The target was the pyruvoyl-dependent arginine decarboxylase AaxB from unclassified Candidatus Saccharibacteria.

Target sequence: MKIQVATAVEKGTTQLGAFDAALNATGVADRNLIRLSSVIPPKTTVECVDGPIQNVVGGWGDRLYVVYAEQRTSTHNEEAWAGIGWVQDSTDGKGLFVEHEGNSEAQVRQDIKNSLRDLMKTRGVDFGEIHMTVVGGVCKDKPICAFAVAVYQASDWENNATVLKDEA

Starting minibinder sequence: MLKRWEFREGKLRVTGELDRDQDGLPVLMRWFYRGEFKKKEEVRVKSEEEAREKVEEFIERVREYVRSQ

Computed backbone of the complex, before any changes:
Amino acid sequence: MKIQVATAVEKGTTQLGAFDAALNATGVADRNLIRLSSVIPPKTTVECVDGPIQNVVGGWGDRLYVVYAEQRTSTHNEEAWAGIGWVQDSTDGKGLFVEHEGNSEAQVRQDIKNSLRDLMKTRGVDFGEIHMTVVGGVCKDKPICAFAVAVYQASDWENNATVLKDEA
Amino acid sequence: MLKRWEFREGKLRVTGELDRDQDGLPVLMRWFYRGEFKKKEEVRVKSEEEAREKVEEFIERVREYVRSQ
Repeated sequence: MKIQVATAVEKGTTQLGAFDAALNATGVADRNLIRLSSVIPPKTTVECVDGPIQNVVGGWGDRLYVVYAEQRTSTHNEEAWAGIGWVQDSTDGKGLFVEHEGNSEAQVRQDIKNSLRDLMKTRGVDFGEIHMTVVGGVCKDKPICAFAVAVYQASDWENNATVLKDEA
Repeated sequence: MLKRWEFREGKLRVTGELDRDQDGLPVLMRWFYRGEFKKKEEVRVKSEEEAREKVEEFIERVREYVRSQ
């Protein structure tokens, strides 16, 4: 499967409005997000995208399976940072995501590294190289939200749970 | 810091920075600003040549993104 990682920082009149703007900028605003425990299936490629996610089937109100981090602030000169890091086995592509947020880029990056090491230690594995993406900014005149999301698959609300397949 | 690349086009600024991680292995940081906000990626690389190639790829990716906005 293909997992897209999208990021955004957006402003709003309220912190909730900034969060919704960030969801919209990443292309997930109109879905019902179902938060996963951050495990990457085998035979998966992970791709960072700059704009909204692309080629994800389904529409308004469908389930969208994700991992995400978000940080909001309305305090003048306070920073908001969000990030996702991951490791994958070089042979079969299975792996782990971690998501972190906070008020410092350095802290978010360090937390991502520390958590990935912990997750690998717990499992007795070494998946190798850490990758990450982080996004952030400084609150000036309006609330901001930093948001990072890894998008797995979509599913509709039918009685027999149907995974909406991505046509790549 | 081992190496740094910078690209500027109008308001667009893209930076790549090759350094060593805590294990002494090369790692590429590459980022750009979208207005007042920063987007940054950390990517494993094996050499300065690979880092330069990945910075050039990132620059083109970001240019296409900015044009589509």

All structures and binding effects described here were predicted by computation, and none were measured.

The first mutant carried p.Lys40Leu, in strand 4 of the binder, and its predicted affinity rose. Lys40 had formed a salt bridge with target Glu105 but also sat near the like charge of target Arg109. Leucine kept the backbone pairing with target Val134 and added a backbone hydrogen bond to target Thr133, while binder Val43 gained contact with target His131. A moderately sized, uncharged side chain may have suited this spot between opposite charges. The mutant became the parent sequence.

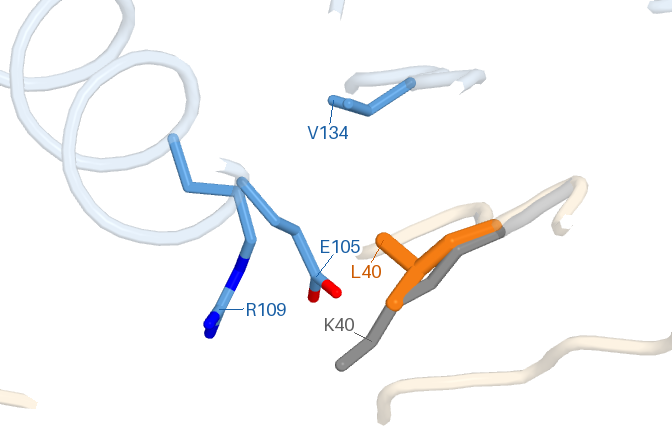
The p.Lys40Leu substitution with target Glu105, Arg109 and Val134; in the close-ups, the old side chain is gray, the new one orange and target residues blue. Each close-up shows one of several predicted models, with close polar atoms joined by dashes; the discussion ignores those that don't recur across predictions.

With p.Glu41Ser and p.Glu42Met together in strand 4, the binder was predicted to bind far worse. Glu41 had rested against target Cys48 and Thr133, and Glu42 had paired with the backbone of target Met132 while forming salt bridges to target Arg109 and Lys113. The mutant could not be placed reliably on the target. Losing those bridges was a plausible cause, but the effects of the two substitutions could not be separated. Neither was kept.

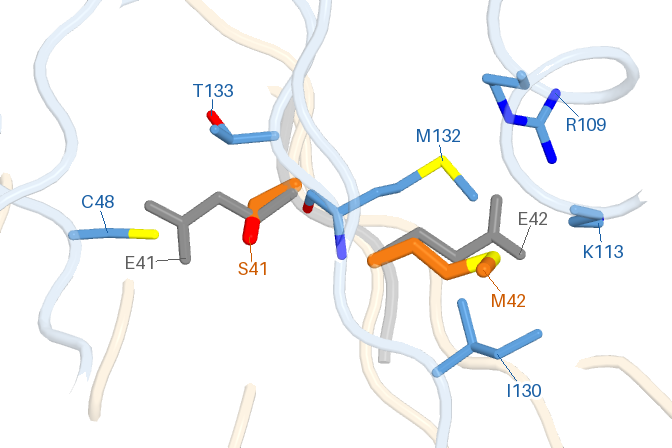
The p.Glu41Ser and p.Glu42Met substitutions with target Cys48, Arg109, Lys113, Ile130, Met132 and Thr133.

Combining p.Met29Tyr in strand 3 with p.Glu41Met in strand 4 made the modelled interface deteriorate sharply. Met29 had only grazed target Arg109, whereas Glu41 had lain against target Cys48 and Thr133, near the like charge of Asp50. Any relief of that repulsion was evidently insufficient, as no dependable binding arrangement emerged. Either substitution could have been responsible, and both were dropped.

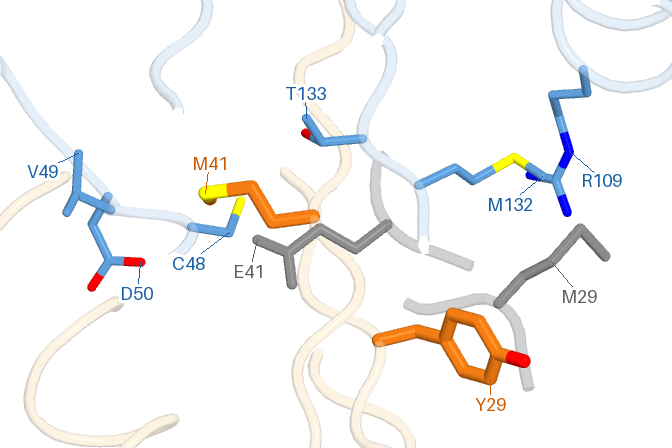
The p.Met29Tyr and p.Glu41Met substitutions with target Cys48, Val49, Asp50, Arg109, Met132 and Thr133.

The mutant p.Ile59Thr, in helix 1, showed a large fall in predicted affinity. Neither residue made steady contact with the target. Elsewhere, binder Gln22 lost contact with target Arg117 and binder Phe37 with target Gly137, although binder Lys39 gained a salt bridge to target Asp50. These indirect changes did not clearly explain the size of the loss. The parent sequence stayed as it was.

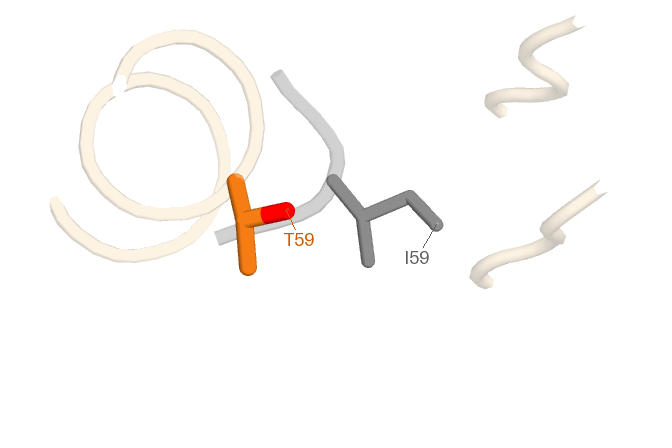
The p.Ile59Thr substitution, with no target residue near enough to be drawn.

After p.Phe37Leu in strand 4, predicted affinity fell steeply. The phenylalanine had nestled among target Val9, Lys11, Gly137 and Ile144, and with leucine the binder's position became uncertain. Since leucine is also hydrophobic, the site seemed to need the size or flat face of the aromatic ring. Phe37 was retained.

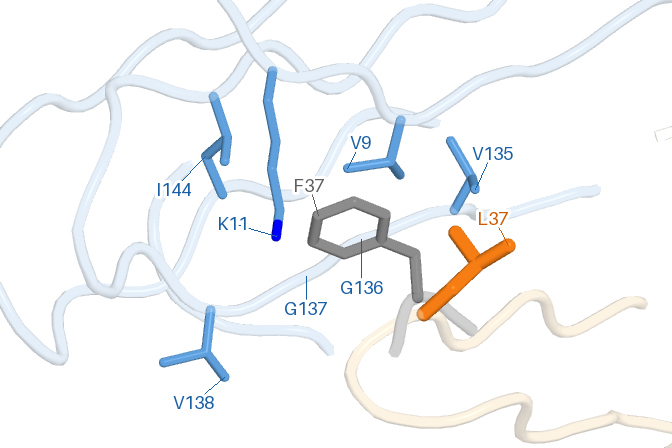
The p.Phe37Leu substitution with nearby target residues, including Val9, Lys11, Gly137 and Ile144.

The strand 4 mutant p.Leu40Glu was predicted to bind much worse than the parent sequence. Leu40 had made backbone hydrogen bonds to target Thr133 and Val134, whereas the mutant gave no trustworthy complex. Glutamate might have attracted target Arg109, but it would also have approached target Glu105, and a charge is costly to shield from water. Leucine stayed.

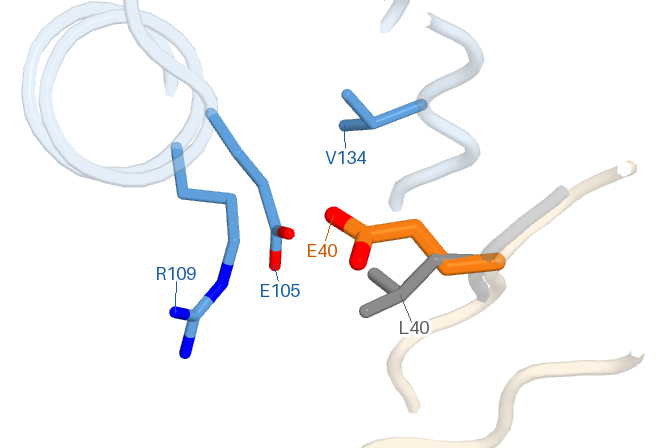
The p.Leu40Glu substitution with target Glu105, Arg109 and Val134.

With p.Asp21Gln, in a binder loop, the modelled interface improved. Asp21 had no steady partner on the target, and glutamine only brushed target Arg109 and Lys113. Elsewhere, binder Leu28 met target Arg109, binder Arg30 formed a salt bridge with target Glu105, and binder Phe37 exchanged target Val9 for Trp81. Contacts from binder Gln22 to target Arg117 and from binder Glu36 to target Lys11 disappeared. The benefit probably came from this rearrangement more than from the glutamine's own contacts. The substitution joined p.Lys40Leu in the parent sequence.

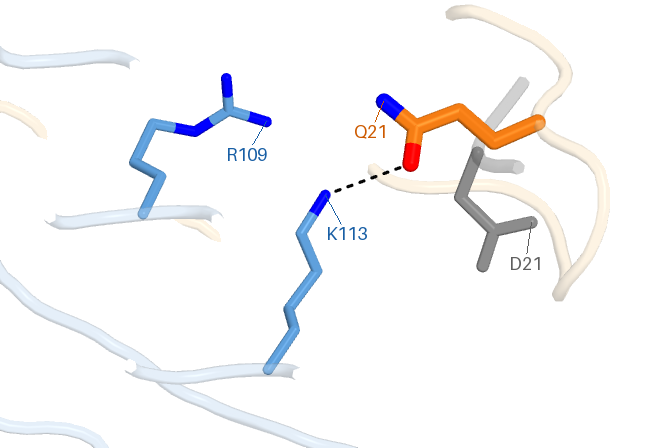
The p.Asp21Gln substitution with target Arg109 and Lys113.

Predicted affinity was next assessed for p.Leu40Ala in strand 4, and it fell. In the current parent sequence, Leu40 lay against target Glu105, Arg109 and Val134. Alanine preserved the backbone hydrogen bonds but lost that packing, and binder Arg30 came near the like charge of target Arg109. This suggested that leucine contributed by filling space as well as by being neutral, and it was kept.

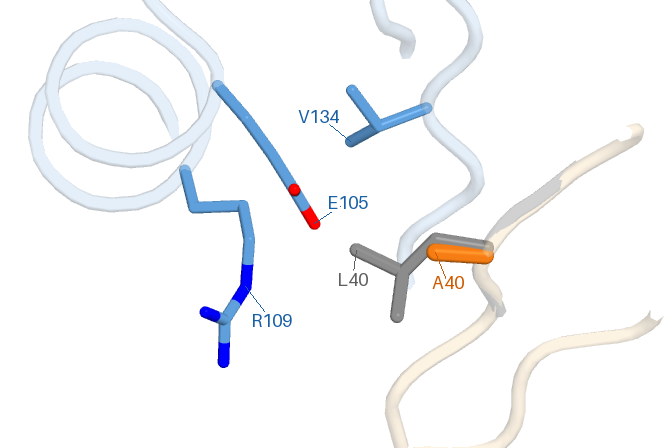
The p.Leu40Ala substitution with target Glu105, Arg109 and Val134.

Further along strand 4, p.Val43Asn left predicted affinity about the same. Valine had leaned against target His131, and asparagine hydrogen-bonded to that residue instead. Histidine offers both a ring surface and polar nitrogens, so one kind of contact apparently compensated for the other. The parent sequence kept Val43.

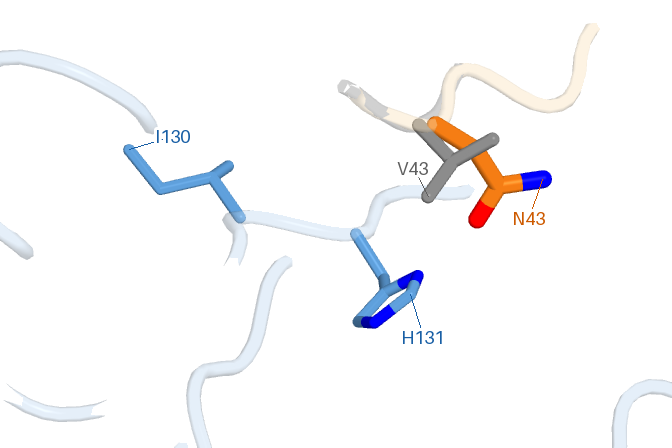
The p.Val43Asn substitution with target Ile130 and His131.

A mutant pairing p.Lys39Ile in strand 4 with p.Tyr65Ala in helix 1 was predicted to bind far worse. Lys39 had formed a salt bridge with target Asp50 and a hydrogen bond to the backbone of target Val49; isoleucine touched target Val135 instead. Tyr65 had covered target Asp50 and Gly51, but alanine reached only Asp50. The binder also shifted, losing the contacts of its Leu28, Arg30 and Phe37 with target Arg109, Glu105 and Trp81, respectively. Together the substitutions may have loosened its hold on the Asp50 loop, and neither was carried forward.

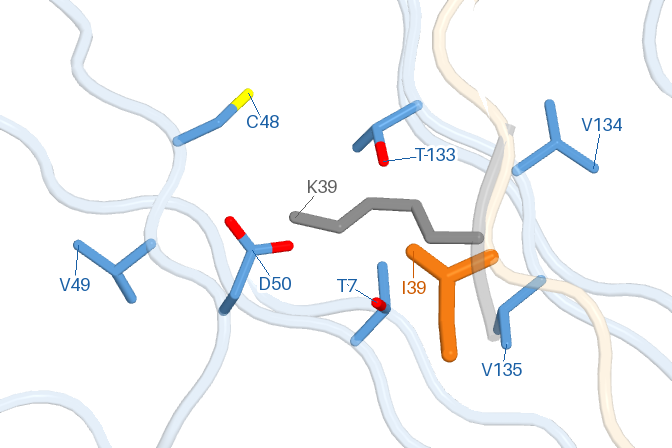
The p.Lys39Ile substitution with nearby target residues, including Val49, Asp50 and Val135.

When the loop substitution p.Asp23Leu was introduced, the modelled interface deteriorated severely. Asp23 had formed a salt bridge with target Arg117, which leucine could not replace, and the mutant had no convincing placement on the target. That charge pair probably helped to secure the binder loop, and Asp23 remained.

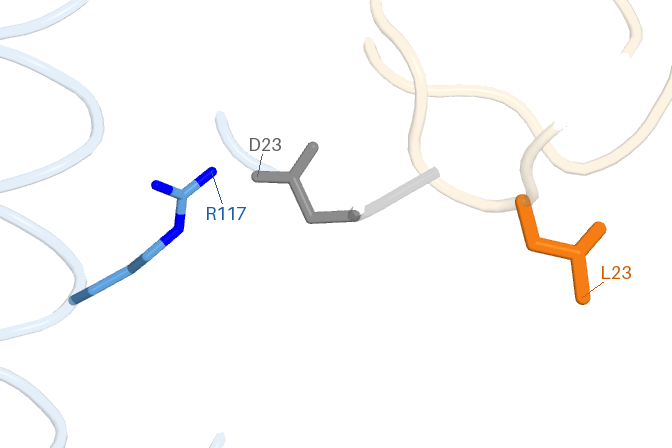
The p.Asp23Leu substitution with target Arg117.

For p.Phe37Glu in strand 4, predicted affinity fell a long way. Phe37 now sat against target Trp81 and Val135, and with glutamate no reliable bound structure was obtained. A carboxylate was probably a poor match for that nonpolar surface. Taken with the earlier leucine mutant, this pointed to a preference for a large aromatic side chain, which the parent sequence retained.

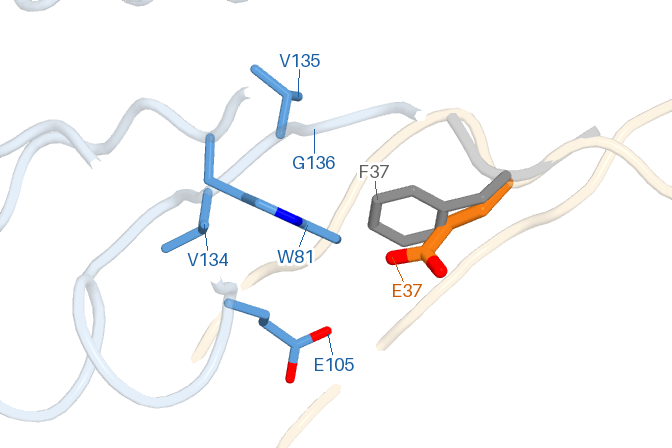
The p.Phe37Glu substitution with target Trp81, Glu105, Val134, Val135 and Gly136.

The binder carrying p.Leu40Phe in strand 4 was predicted to bind much worse. Phenylalanine kept the backbone hydrogen bonds and the contacts with target Arg109 and Val134, but traded target Glu105 for Met132. Meanwhile, target Arg109 lost its contact with binder Leu28 and lay near the like charge of binder Arg30. The ring may have been too bulky for its neighbours, so the substitution was not adopted.

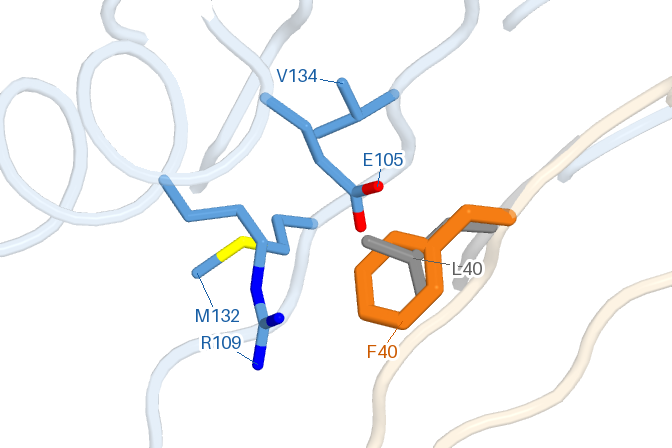
The p.Leu40Phe substitution with target Glu105, Arg109, Met132 and Val134.

Introducing p.Gln21Trp in the loop alongside p.Arg30Lys in strand 3 caused a large fall in predicted affinity. Gln21 had lightly touched target Arg109 and Lys113, and Arg30 had formed a salt bridge with target Glu105. How the mutant would sit on the target was unresolved. The bulk of tryptophan, the shorter reach of lysine or both could have mattered, and the pair was discarded.

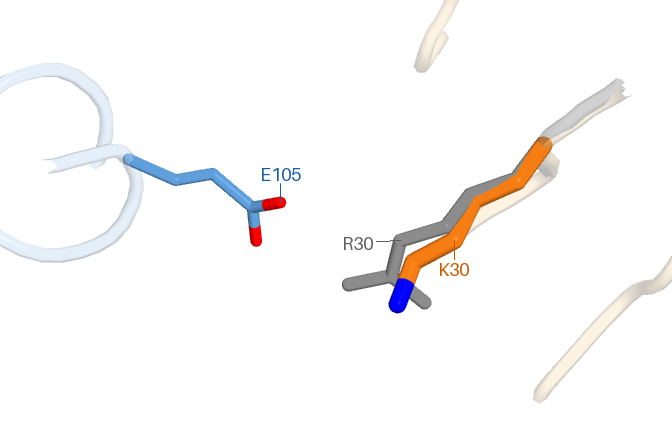
The p.Arg30Lys substitution with target Glu105.

In helix 1, p.Tyr65Leu made the modelled interface deteriorate greatly. Tyrosine had spanned target Asp50 and Gly51, whereas leucine, like alanine before it, contacted only Asp50. New contacts from binder Lys39 to target Thr7 and from binder Arg61 to target Asp50 did not compensate. Glycine leaves its backbone exposed, and a flat ring was probably better shaped to cover it. Tyr65 stayed.

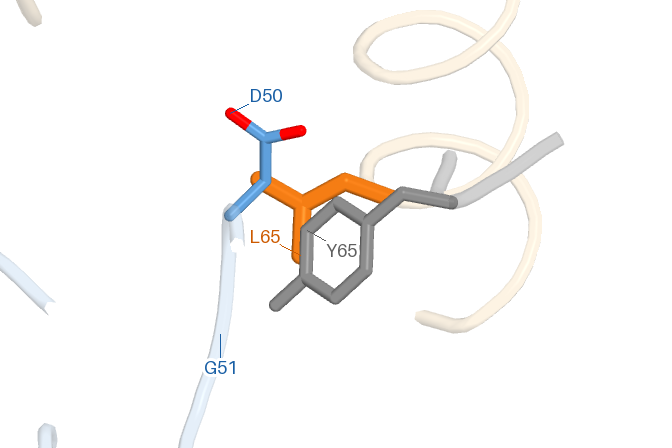
The p.Tyr65Leu substitution with target Asp50 and Gly51.

The charge reversal p.Glu41Arg in strand 4 gave a mutant predicted to bind far worse. Arginine removed the like charge near target Asp50 and kept contact with target Cys48. On the target, it also reached Trp86 and hydrogen-bonded to His131 and the Met132 backbone, while losing contact with Thr133. These mostly favorable-looking contacts did not explain the outcome, and Glu41 was retained.

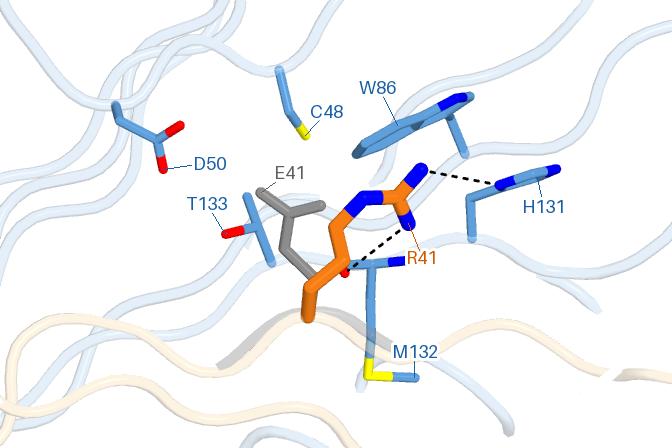
The p.Glu41Arg substitution with target Cys48, Asp50, Trp86, His131, Met132 and Thr133.

With p.Arg44Gln in strand 4 and p.Ile59Thr in helix 1 together, predicted affinity rose. Arg44 had touched target Glu129 but lain near the positive charges of target Lys113 and Arg117. Gln44 instead paired with the backbone of target Ile130, and binder Asp23 gained a backbone hydrogen bond to target Arg117. Position 59 still made no steady target contact. Relief of repulsion was a plausible explanation, given how poorly p.Ile59Thr had fared alone in an earlier parent sequence, but p.Arg44Gln was never tested separately. Both substitutions were kept.

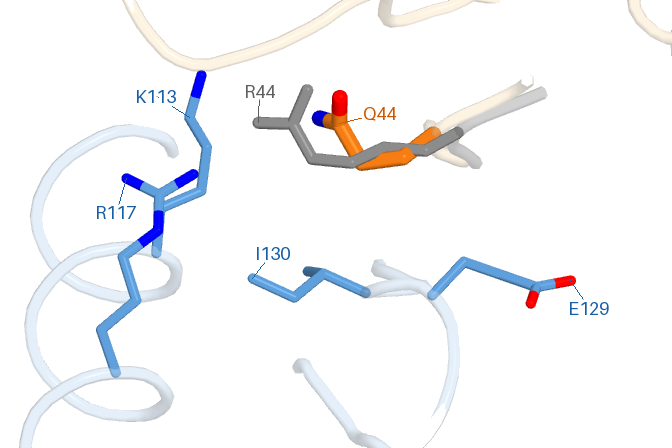
The p.Arg44Gln substitution with target Lys113, Arg117, Glu129 and Ile130.

The best design overall carried p.Asp21Gln, p.Lys40Leu, p.Arg44Gln and p.Ile59Thr. It was predicted to bind far better than the starting design, and its interface was modelled with confidence.

Final minibinder sequence: MLKRWEFREGKLRVTGELDRQQDGLPVLMRWFYRGEFKKLEEVQVKSEEEAREKVEEFTERVREYVRSQ

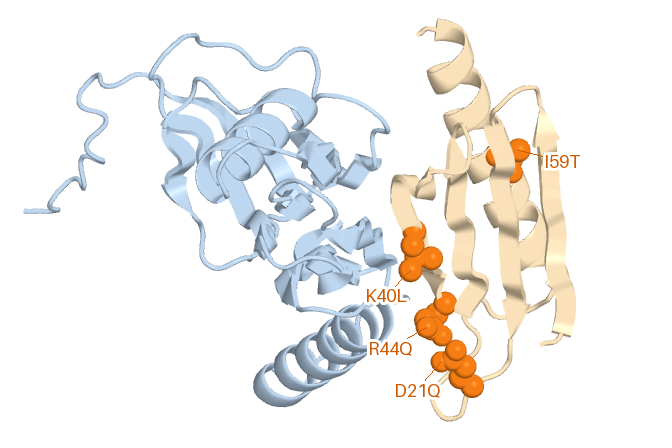
The whole final complex, with the target in pale blue, the binder in pale orange and the side chains that differ from the start as orange spheres.

Overall, the predictions favored a binder whose strand 4 paired backbone to backbone with the target, joining binder positions 40, 42 and 44 to target Val134, Met132 and Ile130. At binder position 40 they preferred a medium-sized hydrophobic residue, with leucine ahead of smaller, larger and charged alternatives. They also favored aromatic rings, with binder Phe37 against target Trp81 and Val135, and binder Tyr65 over target Asp50 and Gly51. Binder position 43 accepted either valine or asparagine.

Around that strand, the favored design largely complemented the target's charges. Its acidic Asp23 met target Arg117, and its Glu42 met target Arg109 and Lys113. Its basic Arg30 met target Glu105, and its Lys39 and Arg61 met target Asp50. Neutral glutamines occupied binder positions 21 and 44. Among the salt-bridging residues, only Asp23 was tested alone, so the case for the others was less direct.

The predictions argued against replacing either aromatic ring, removing the acid at binder position 23 or placing a charge at position 40, and more tentatively against a positive charge at position 44. They also favored keeping binder Glu41 despite its nearness to target Asp50, since every mutant that replaced it was predicted to bind far worse.